# Mutating a nanobody against an archaeal DUF1805 protein

The target is a DUF1805 domain-containing protein from Archaea, possibly a single domain of it. Its binding site spans helices, strands and loops, and mixes hydrophobic side chains with glutamates and exposed backbone.

Target sequence: MLIEQIPLENGCVLGLRFEMQKYPLLVIRAEKGFLMCGYLNISAAEALGDTAAKVKGVQNFEDMLKTTVVEVTKFAGELGIEIGMTGREAMEKMC

The binder is a nanobody (VHH) of 123 residues.

Starting sequence: ELQLVESGGGLVQAGGSLTVSCAASGFTISDYYMGWSRQAPGKERELVAMIVTNGATLYADTVEGRFTISRDNAKNTLYLQMNSLKPEDTAMYYCVATNGKAYFFSAEYFKYWGQGTQVTVSG

Predicted starting complex, target first:
Amino acid sequence: MLIEQIPLENGCVLGLRFEMQKYPLLVIRAEKGFLMCGYLNISAAEALGDTAAKVKGVQNFEDMLKTTVVEVTKFAGELGIEIGMTGREAMEKMC
Amino acid sequence: ELQLVESGGGLVQAGGSLTVSCAASGFTISDYYMGWSRQAPGKERELVAMIVTNGATLYADTVEGRFTISRDNAKNTLYLQMNSLKPEDTAMYYCVATNGKAYFFSAEYFKYWGQGTQVTVSG
């Protein structure tokens, strides 16, 4: 398991990497919400009232920040996070 | 009045290519989330591609690398270039639009639907 601080423009966020069997479980957490990889379920986050966005096809934190957001929860939308942003742009709005 | 009119569908051989078009009127397409949805016989409607207001594009896994969505803002026209077509791509293809929020890559968020254009892939 790896935990890494990642500096962004608007704050520092926390990256969590847990090795599954073939692909890592990746999460990047800011004060207001989190960015998830393909292992996690956005509908579950929505039902829990989370501020969350999802990217797919990522193997490290850099991939997560460069990759296009494909799903957002309602509360992420209220922060101005949209489908089509990069993960970095989404994380900046969660700081 | 908002209108979406699809054209360019037809019969094409497997492995072939086809471009479908959607002429939009009554609104500016760059202000809307635009997309292509399809429905095969006996199947649910499926969003296959979308282009958001900032120009970013998203695709269903089943078509990524083969289909390209694009728009011409001067002509207020949306396109879907379909390459490497397979029989599974046979469906009615609908131009779709929404000015509301879309949280997931899903046809359910698209408020406005055209009449559709039939694409049939044989062989």
């Amino acid at each position: 398991m790896l935990i890494e601080q990642i500096p962004l423009e608007n704050g520092c966020v926390l990256g969590l990497r847990f090795e599954m069997q073939k692909y890592p479980l990746l999460v990047i957490r800011a004060e207001k919400g989190f960015l998830m990889c393909g292992y996690l379920n956005i509908s579950a986050a929505e039902a829990l009232g989370d501020t969350a966005a999802k990217v797919k096809g990522v193997q490290n934190f850099e991939d997560m920040l460069k990759t296009t957001v494909v799903e957002v929860t309602k509360f992420a939308g209220e922060l101005g996070i949209e489908i089509g942003m990069t993960g970095r742009e989404a994380m900046e709005k969660m700081c | 009045e908002l209108q979406l009119v699809e054209s360019g569908g037809g019969l094409v051989q497997a492995g072939g290519s086809l471009t479908v078009s959607c002429a939009a009127s009554g609104f500016t397409i760059s202000d809307y989330y635009m997309g292509w949805s399809r429905q095969a016989p006996g199947k649910e409607r499926e969003l296959v591609a979308m282009i958001v207001t900032n120009g970013a594009t998203l695709y269903a896994d089943t078509v990524e690398g083969r289909f390209t969505i694009s728009r011409d803002n001067a002509k207020n026209t949306l396109y879907l270039q379909m390459n490497s077509l397979k029989p599974e791509d046979t469906a009615m293809y609908y131009c779709v639009a929404t000015n509301g929020k879309a949280y997931f890559f899903s046809a359910e968020y698209f408020k406005y639907w055209g009449q559709g254009t039939q694409v049939t892939v044989s062989g």

All structures and outcomes here come from computed models of the complex, not from measurements. Numbering runs sequentially along each chain rather than following an antibody scheme. Target residues are called out as such, and all others are the binder's.

At the start, Y33 in CDR1 hydrogen-bonds to target E82. In CDR2, A56 rests on target G84, and L58 on target V70 and I83. In CDR3, Y103 pairs its backbone with that of target V72, while F104 lies against target I42 and E71. Each variant adds one mutation to the template, the best design so far, and is compared with it.

## Variant 1: F104V

Is F104V positive, negative or neutral for affinity?

Prediction: Negative, most likely.

The CDR3 phenylalanine lies against target I42 and E71. Valine is shorter and may not reach them, but this variant cannot be placed reliably on the target, so its contacts are unknown. The template keeps F104.

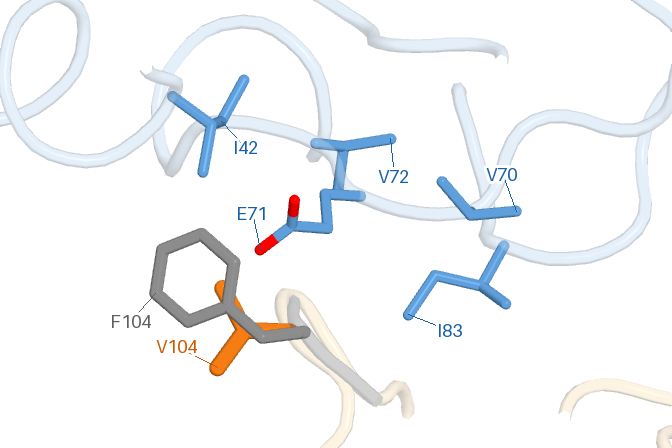
F104V, with the old side chain in gray, the new one in orange, and target I42, V70, E71, V72 and I83 in blue. In every panel, a dashed line is a polar contact in that particular model; the discussion ignores those that don't recur across predictions.

## Variant 2: L58D

Relative to the template, would L58D raise or lower binding?

Prediction: Lower it, most likely.

L58 in CDR2 covers target V70 and I83, and with aspartate no dependable binding arrangement emerges. A charged group is costly to strip of water, so it probably suits this hydrophobic patch poorly. Leucine stays.

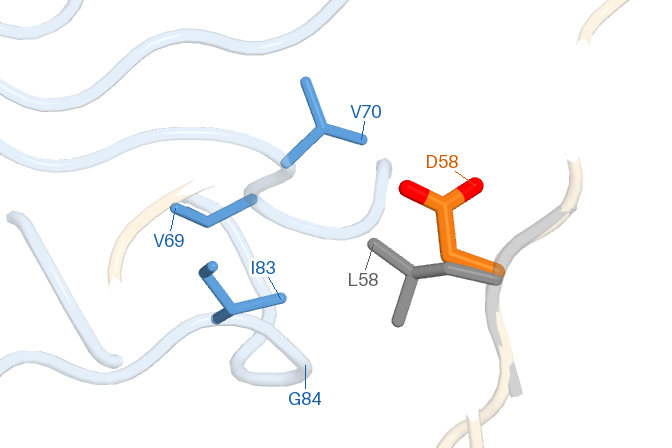
L58D laid onto the earlier design's pose, with target V69, V70, I83 and G84.

## Variant 3: F104R

In short, what is the expected effect of F104R?

Prediction: It is expected to enhance binding.

Arginine keeps the contact with target E71, gives up target I42 and forms a salt bridge with target E46. Meanwhile, M50 replaces L58 against target I83. A flexible, polar side chain plausibly suits these acidic surroundings better than a phenyl ring. F104R enters the template.

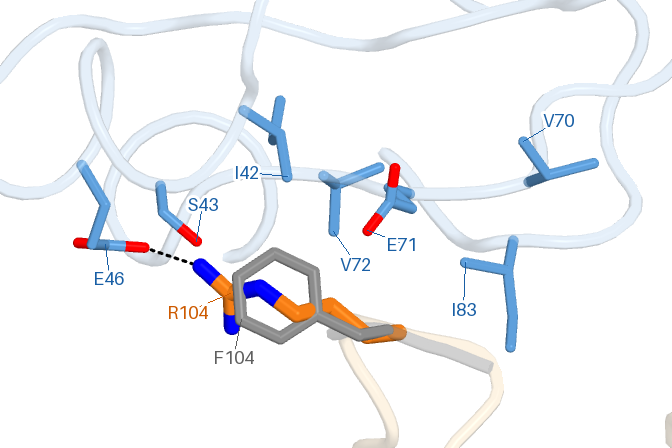
F104R among target residues including I42, E46 and E71.

## Variant 4: G100R

Would G100R tighten or loosen the grip on the target?

Prediction: Neither, likely.

Neither residue makes a lasting target contact from this CDR3 position. R104 gains a salt bridge with target E71, but without an evident net benefit, so the template keeps glycine.

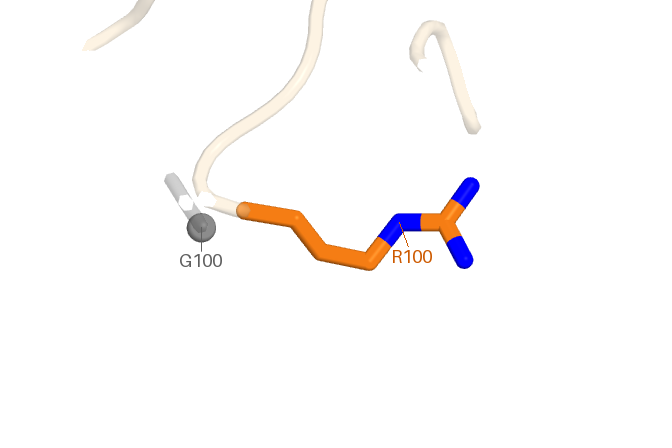
G100R, with no target residue close enough to draw.

## Variant 5: Y109W

Does Y109W reduce how well the binder holds on?

Prediction: No, the hold is about the same.

Position 109 is in CDR3, and neither tyrosine nor the larger tryptophan engages the target steadily. The mutation is not carried into the next variant.

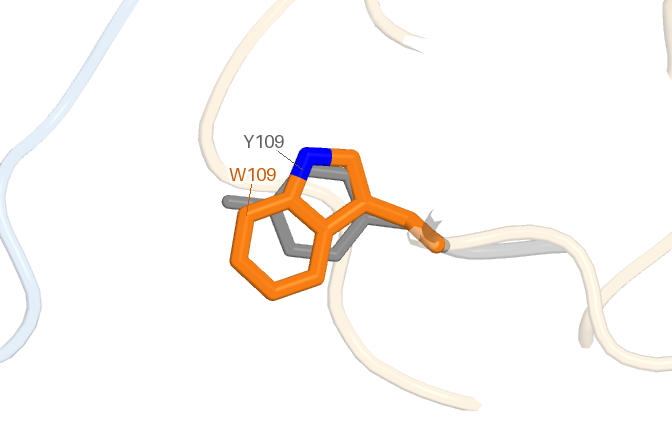
Y109W, with no target residue near enough to show.

## Variant 6: A56S

Does A56S leave affinity intact?

Prediction: Yes, affinity is essentially unchanged.

Alanine in CDR2 rests on target G84. Serine keeps that contact and adds a hydrogen bond to the same residue's backbone. The bond may only repay the hydroxyl's lost bonds to water. A56 stays.

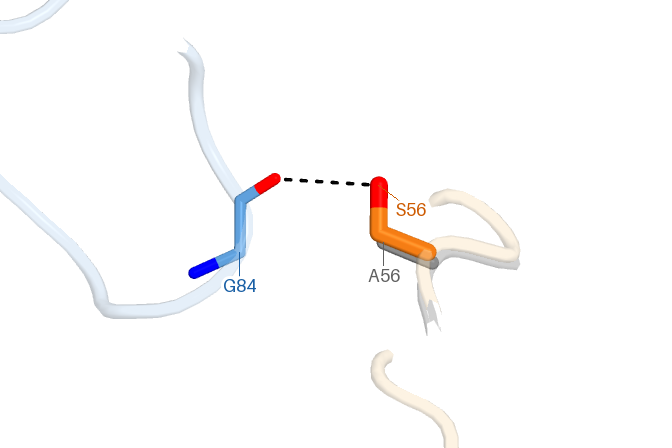
A56S beside target G84.

## Variant 7: R104S

Does R104S rate as positive, negative or neutral for affinity?

Prediction: Neutral, most likely.

Serine still touches target E71 but loses the salt bridge with target E46. That bridge therefore seems dispensable in this template, where a small polar residue does about as well. R104 is retained.

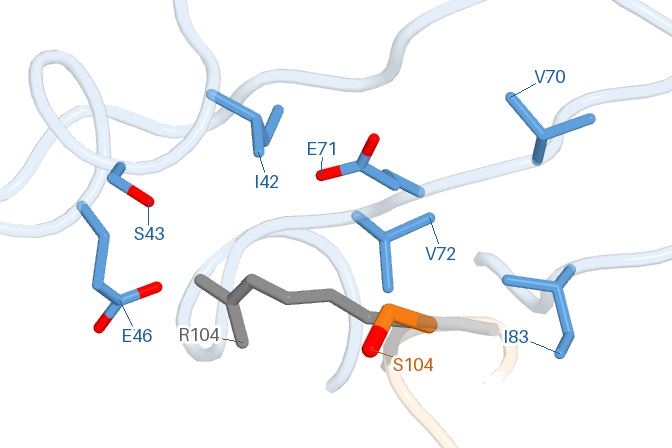
R104S with target neighbours including I42, E46 and E71.

## Variant 8: A102P

Should A102P raise or lower binding compared with the template?

Prediction: Raise it, most likely.

Alanine and proline both only graze target I83, but their neighbours change. K101 now lies against target E82 and forms a salt bridge with it, and L58 takes back target I83 from M50. Proline restricts the backbone, so it may hold CDR3 in a favorable shape. A102P joins F104R in the template.

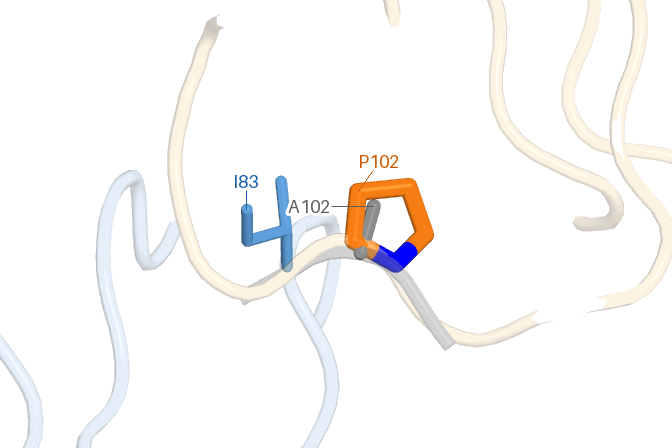
A102P beside target I83.

## Variant 9: Y109W

What effect is expected from Y109W now that the template carries P102?

Prediction: It should enhance binding.

Position 109 still has no persistent target contact with either side chain. However, R104 gains contact with target I42 and a hydrogen bond to the backbone of target V72. The effect looks indirect, perhaps through loop shape, and seems to depend on P102, the only difference from variant 5. Y109W enters the template.

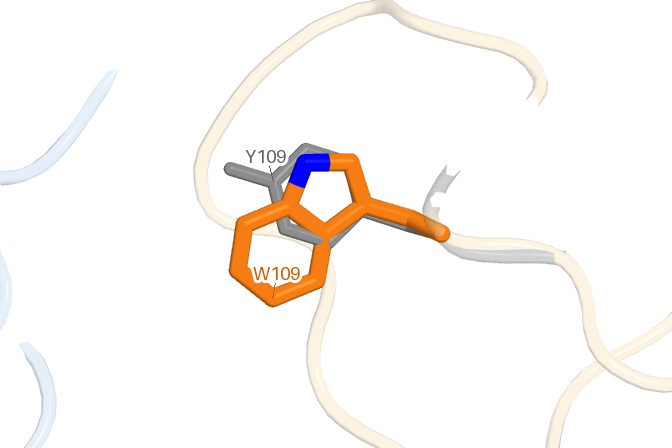
Y109W, with no target residue within drawing range.

## Variant 10: K101R

Would K101R make the grip tighter or looser?

Prediction: Looser.

Arginine preserves the CDR3 lysine's contact and salt bridge with target E82. In CDR2, though, V52 loses contact with target G84, and N54 loses its hydrogen bond to that residue's backbone. The bulkier charged group may shift how the binder sits. K101 stays.

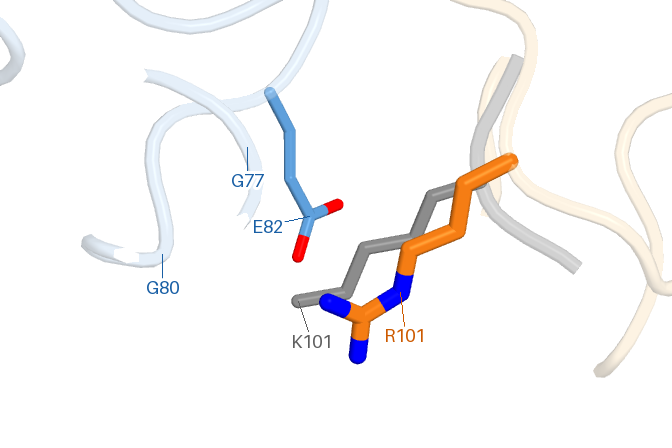
K101R with target G77, G80 and E82.

## Variant 11: N54T

Does N54T weaken the binder's hold?

Prediction: No, the hold is largely unaffected.

Asparagine in CDR2 hydrogen-bonds to the backbone of target G84, whereas threonine makes no stable contact. This bond alone apparently contributes little. The template keeps N54.

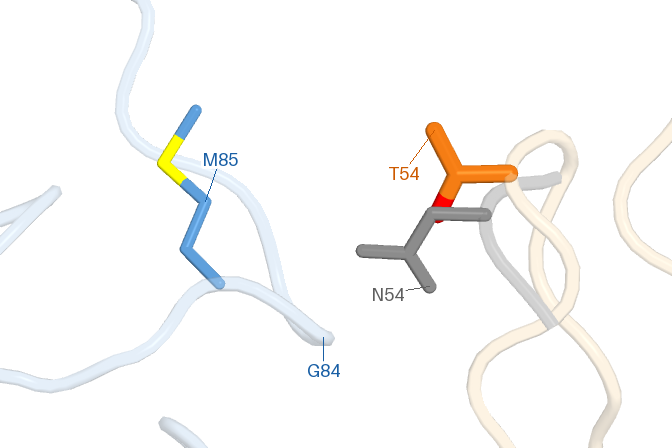
N54T with target G84 and M85.

## Variant 12: R104L

Is affinity preserved with R104L?

Prediction: No, affinity drops.

Leucine keeps the contact with target E71 but loses target I42, the salt bridge with target E46 and the hydrogen bond to target V72. Elsewhere, F105 gains a backbone hydrogen bond to target E71, and Y33 loses its bond to target E82. A nonpolar side chain probably fits these acidic surroundings less well. R104 stays.

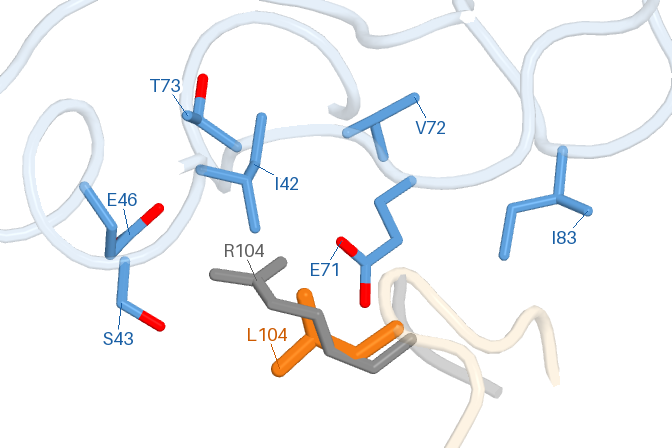
R104L among target residues including I42, E46, E71 and V72.

## Variant 13: R104A

For affinity, is R104A positive, negative or neutral?

Prediction: Strongly negative, most likely.

Alanine loses arginine's polar bonds and only brushes target V70, E71 and I83. N54 also loses its bond to target G84, and M50 replaces L58 on target I83. A methyl group offers neither reach nor polarity, and the disturbance seems to spread to CDR2. The template is unchanged.

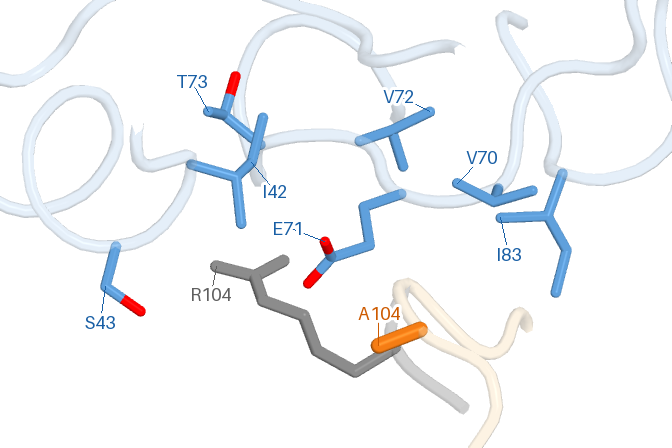
R104A with target neighbours including V70, E71 and I83.

## Variant 14: P102W

Against the template, would P102W raise or lower binding?

Prediction: Lower it sharply, most likely.

Proline makes only glancing contact with target I83, and the tryptophan variant has no reliable modelled placement. Added bulk or lost CDR3 rigidity could be responsible. P102 stays.

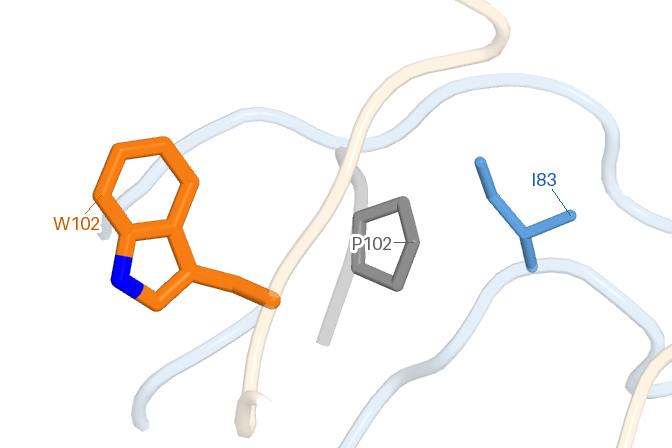
P102W laid onto the earlier design's pose, beside target I83.

## Variant 15: R104G

Briefly, what should R104G do to binding?

Prediction: It is expected to diminish binding.

Without a side chain, glycine gives up arginine's interactions and merely skims target V70, E71 and I83. M50 again replaces L58 on target I83. The setback is smaller than with alanine, a difference the contacts do not clearly explain. R104 is kept.

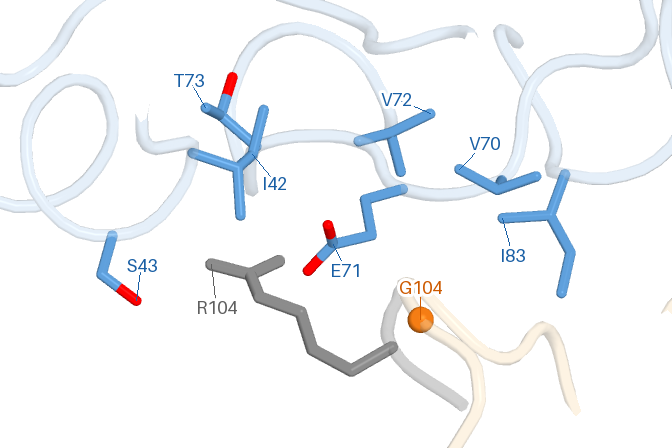
R104G among target residues including I42, V70, E71 and I83.

## Variant 16: P102S

Does P102S tighten or loosen the grip?

Prediction: It loosens it greatly.

Proline hardly meets target I83, yet with serine the complex cannot be modelled with confidence. Since small and large replacements both fare badly, backbone restraint is a likelier explanation than size. The template keeps proline.

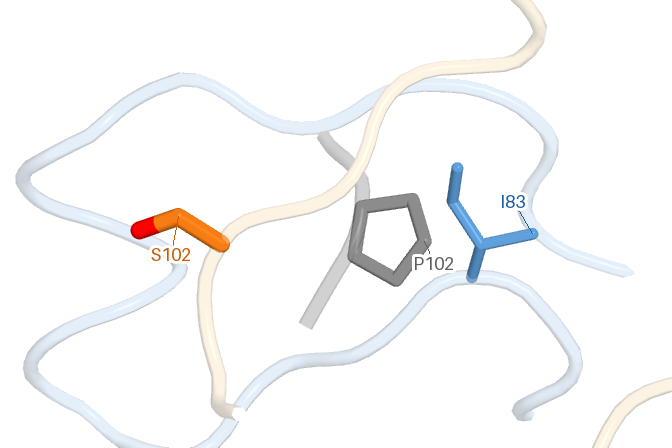
P102S laid onto the earlier design's pose, next to target I83.

## Variant 17: A56T

Does A56T reduce the hold on the target?

Prediction: No, the hold is much the same.

In this template, alanine only grazes target T68 and G84. Threonine settles against target G84 and hydrogen-bonds to its backbone. As with serine, the added bond brings no clear advantage, and A56 stays.

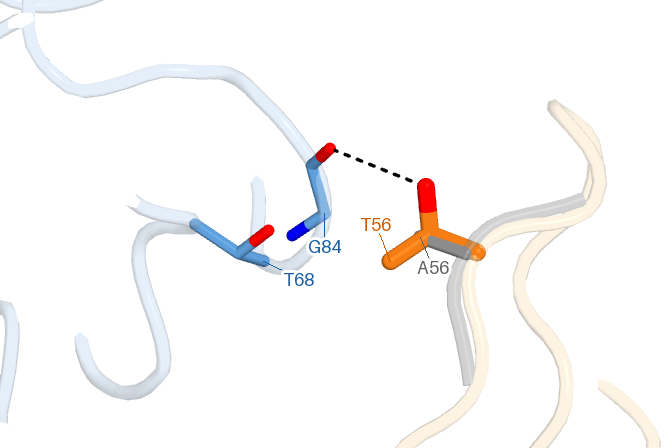
A56T with target T68 and G84.

## Variant 18: R104Y

Does affinity remain intact with R104Y?

Prediction: No, it drops steeply.

Of arginine's contacts, tyrosine retains only target E71. V52 and N54 also lose their contacts with target G84. Despite its hydroxyl, the rigid ring probably fits poorly here and may unseat CDR2. R104 remains.

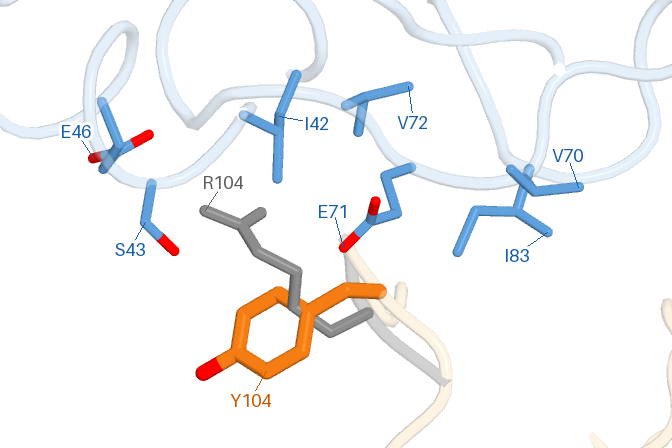
R104Y with target neighbours including I42, E46, E71 and V72.

## Variant 19: Y103A

Would you rate Y103A as positive, negative or neutral for affinity?

Prediction: Strongly negative, most likely.

The CDR3 tyrosine lies across target V72, K74 and G77. Alanine keeps the backbone hydrogen bond with target V72 but loses that packing, and R104 slips off target I42. The ring's broad surface appears to supply support that the backbone bond alone cannot. Y103 stays.

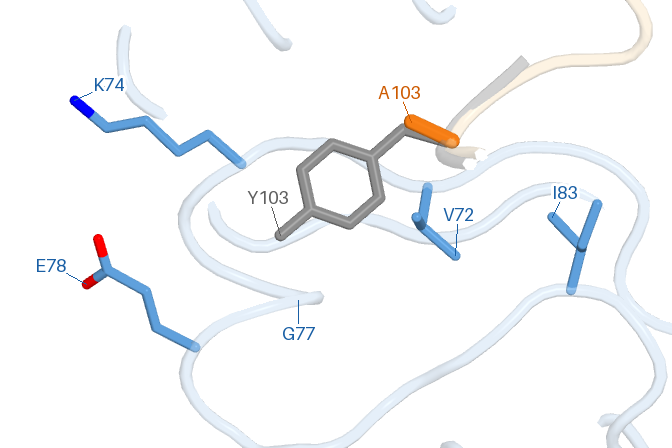
Y103A among target residues including V72, K74 and G77.

## The final design

The best design is variant 9, which carries F104R, A102P and Y109W. It is predicted to bind far better than the start, with moderate confidence in the modelled interface.

Final sequence: ELQLVESGGGLVQAGGSLTVSCAASGFTISDYYMGWSRQAPGKERELVAMIVTNGATLYADTVEGRFTISRDNAKNTLYLQMNSLKPEDTAMYYCVATNGKPYRFSAEWFKYWGQGTQVTVSG

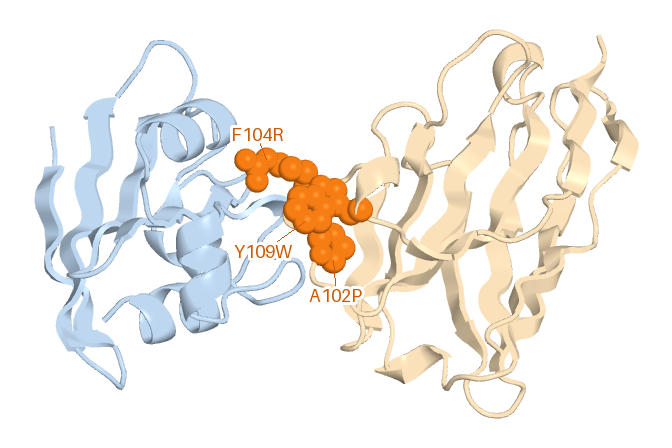
The whole final complex, with the target in pale blue, the binder in pale orange and side chains that differ from the start as orange spheres.

## What this target wants from a binder

The predictions favor an interface led by CDR3. They support tyrosine at 103 to cover target V72, K74 and G77, and lysine over arginine at 101 to pair with target E82. At 104 they favor arginine, which reaches target E46 while also engaging target I42, E71 and V72. Serine matches it in an earlier template, so charge may not be the whole explanation.

Proline at 102 and, in its presence, tryptophan at 109 are favored despite little or no direct contact, probably because they shape the loop. Outside CDR3, hydrophobic L58 covers target V70 and I83, V52 rests on target I83 and G84, and Y33 hydrogen-bonds to target E82. Adding a hydrogen bond to target G84 from position 56, or removing one from 54, makes little predicted difference.

The predictions argue against aspartate at 58, serine or tryptophan at 102, and trimming 103 to alanine. At 104, they disfavor glycine and all the hydrophobic or aromatic residues tried.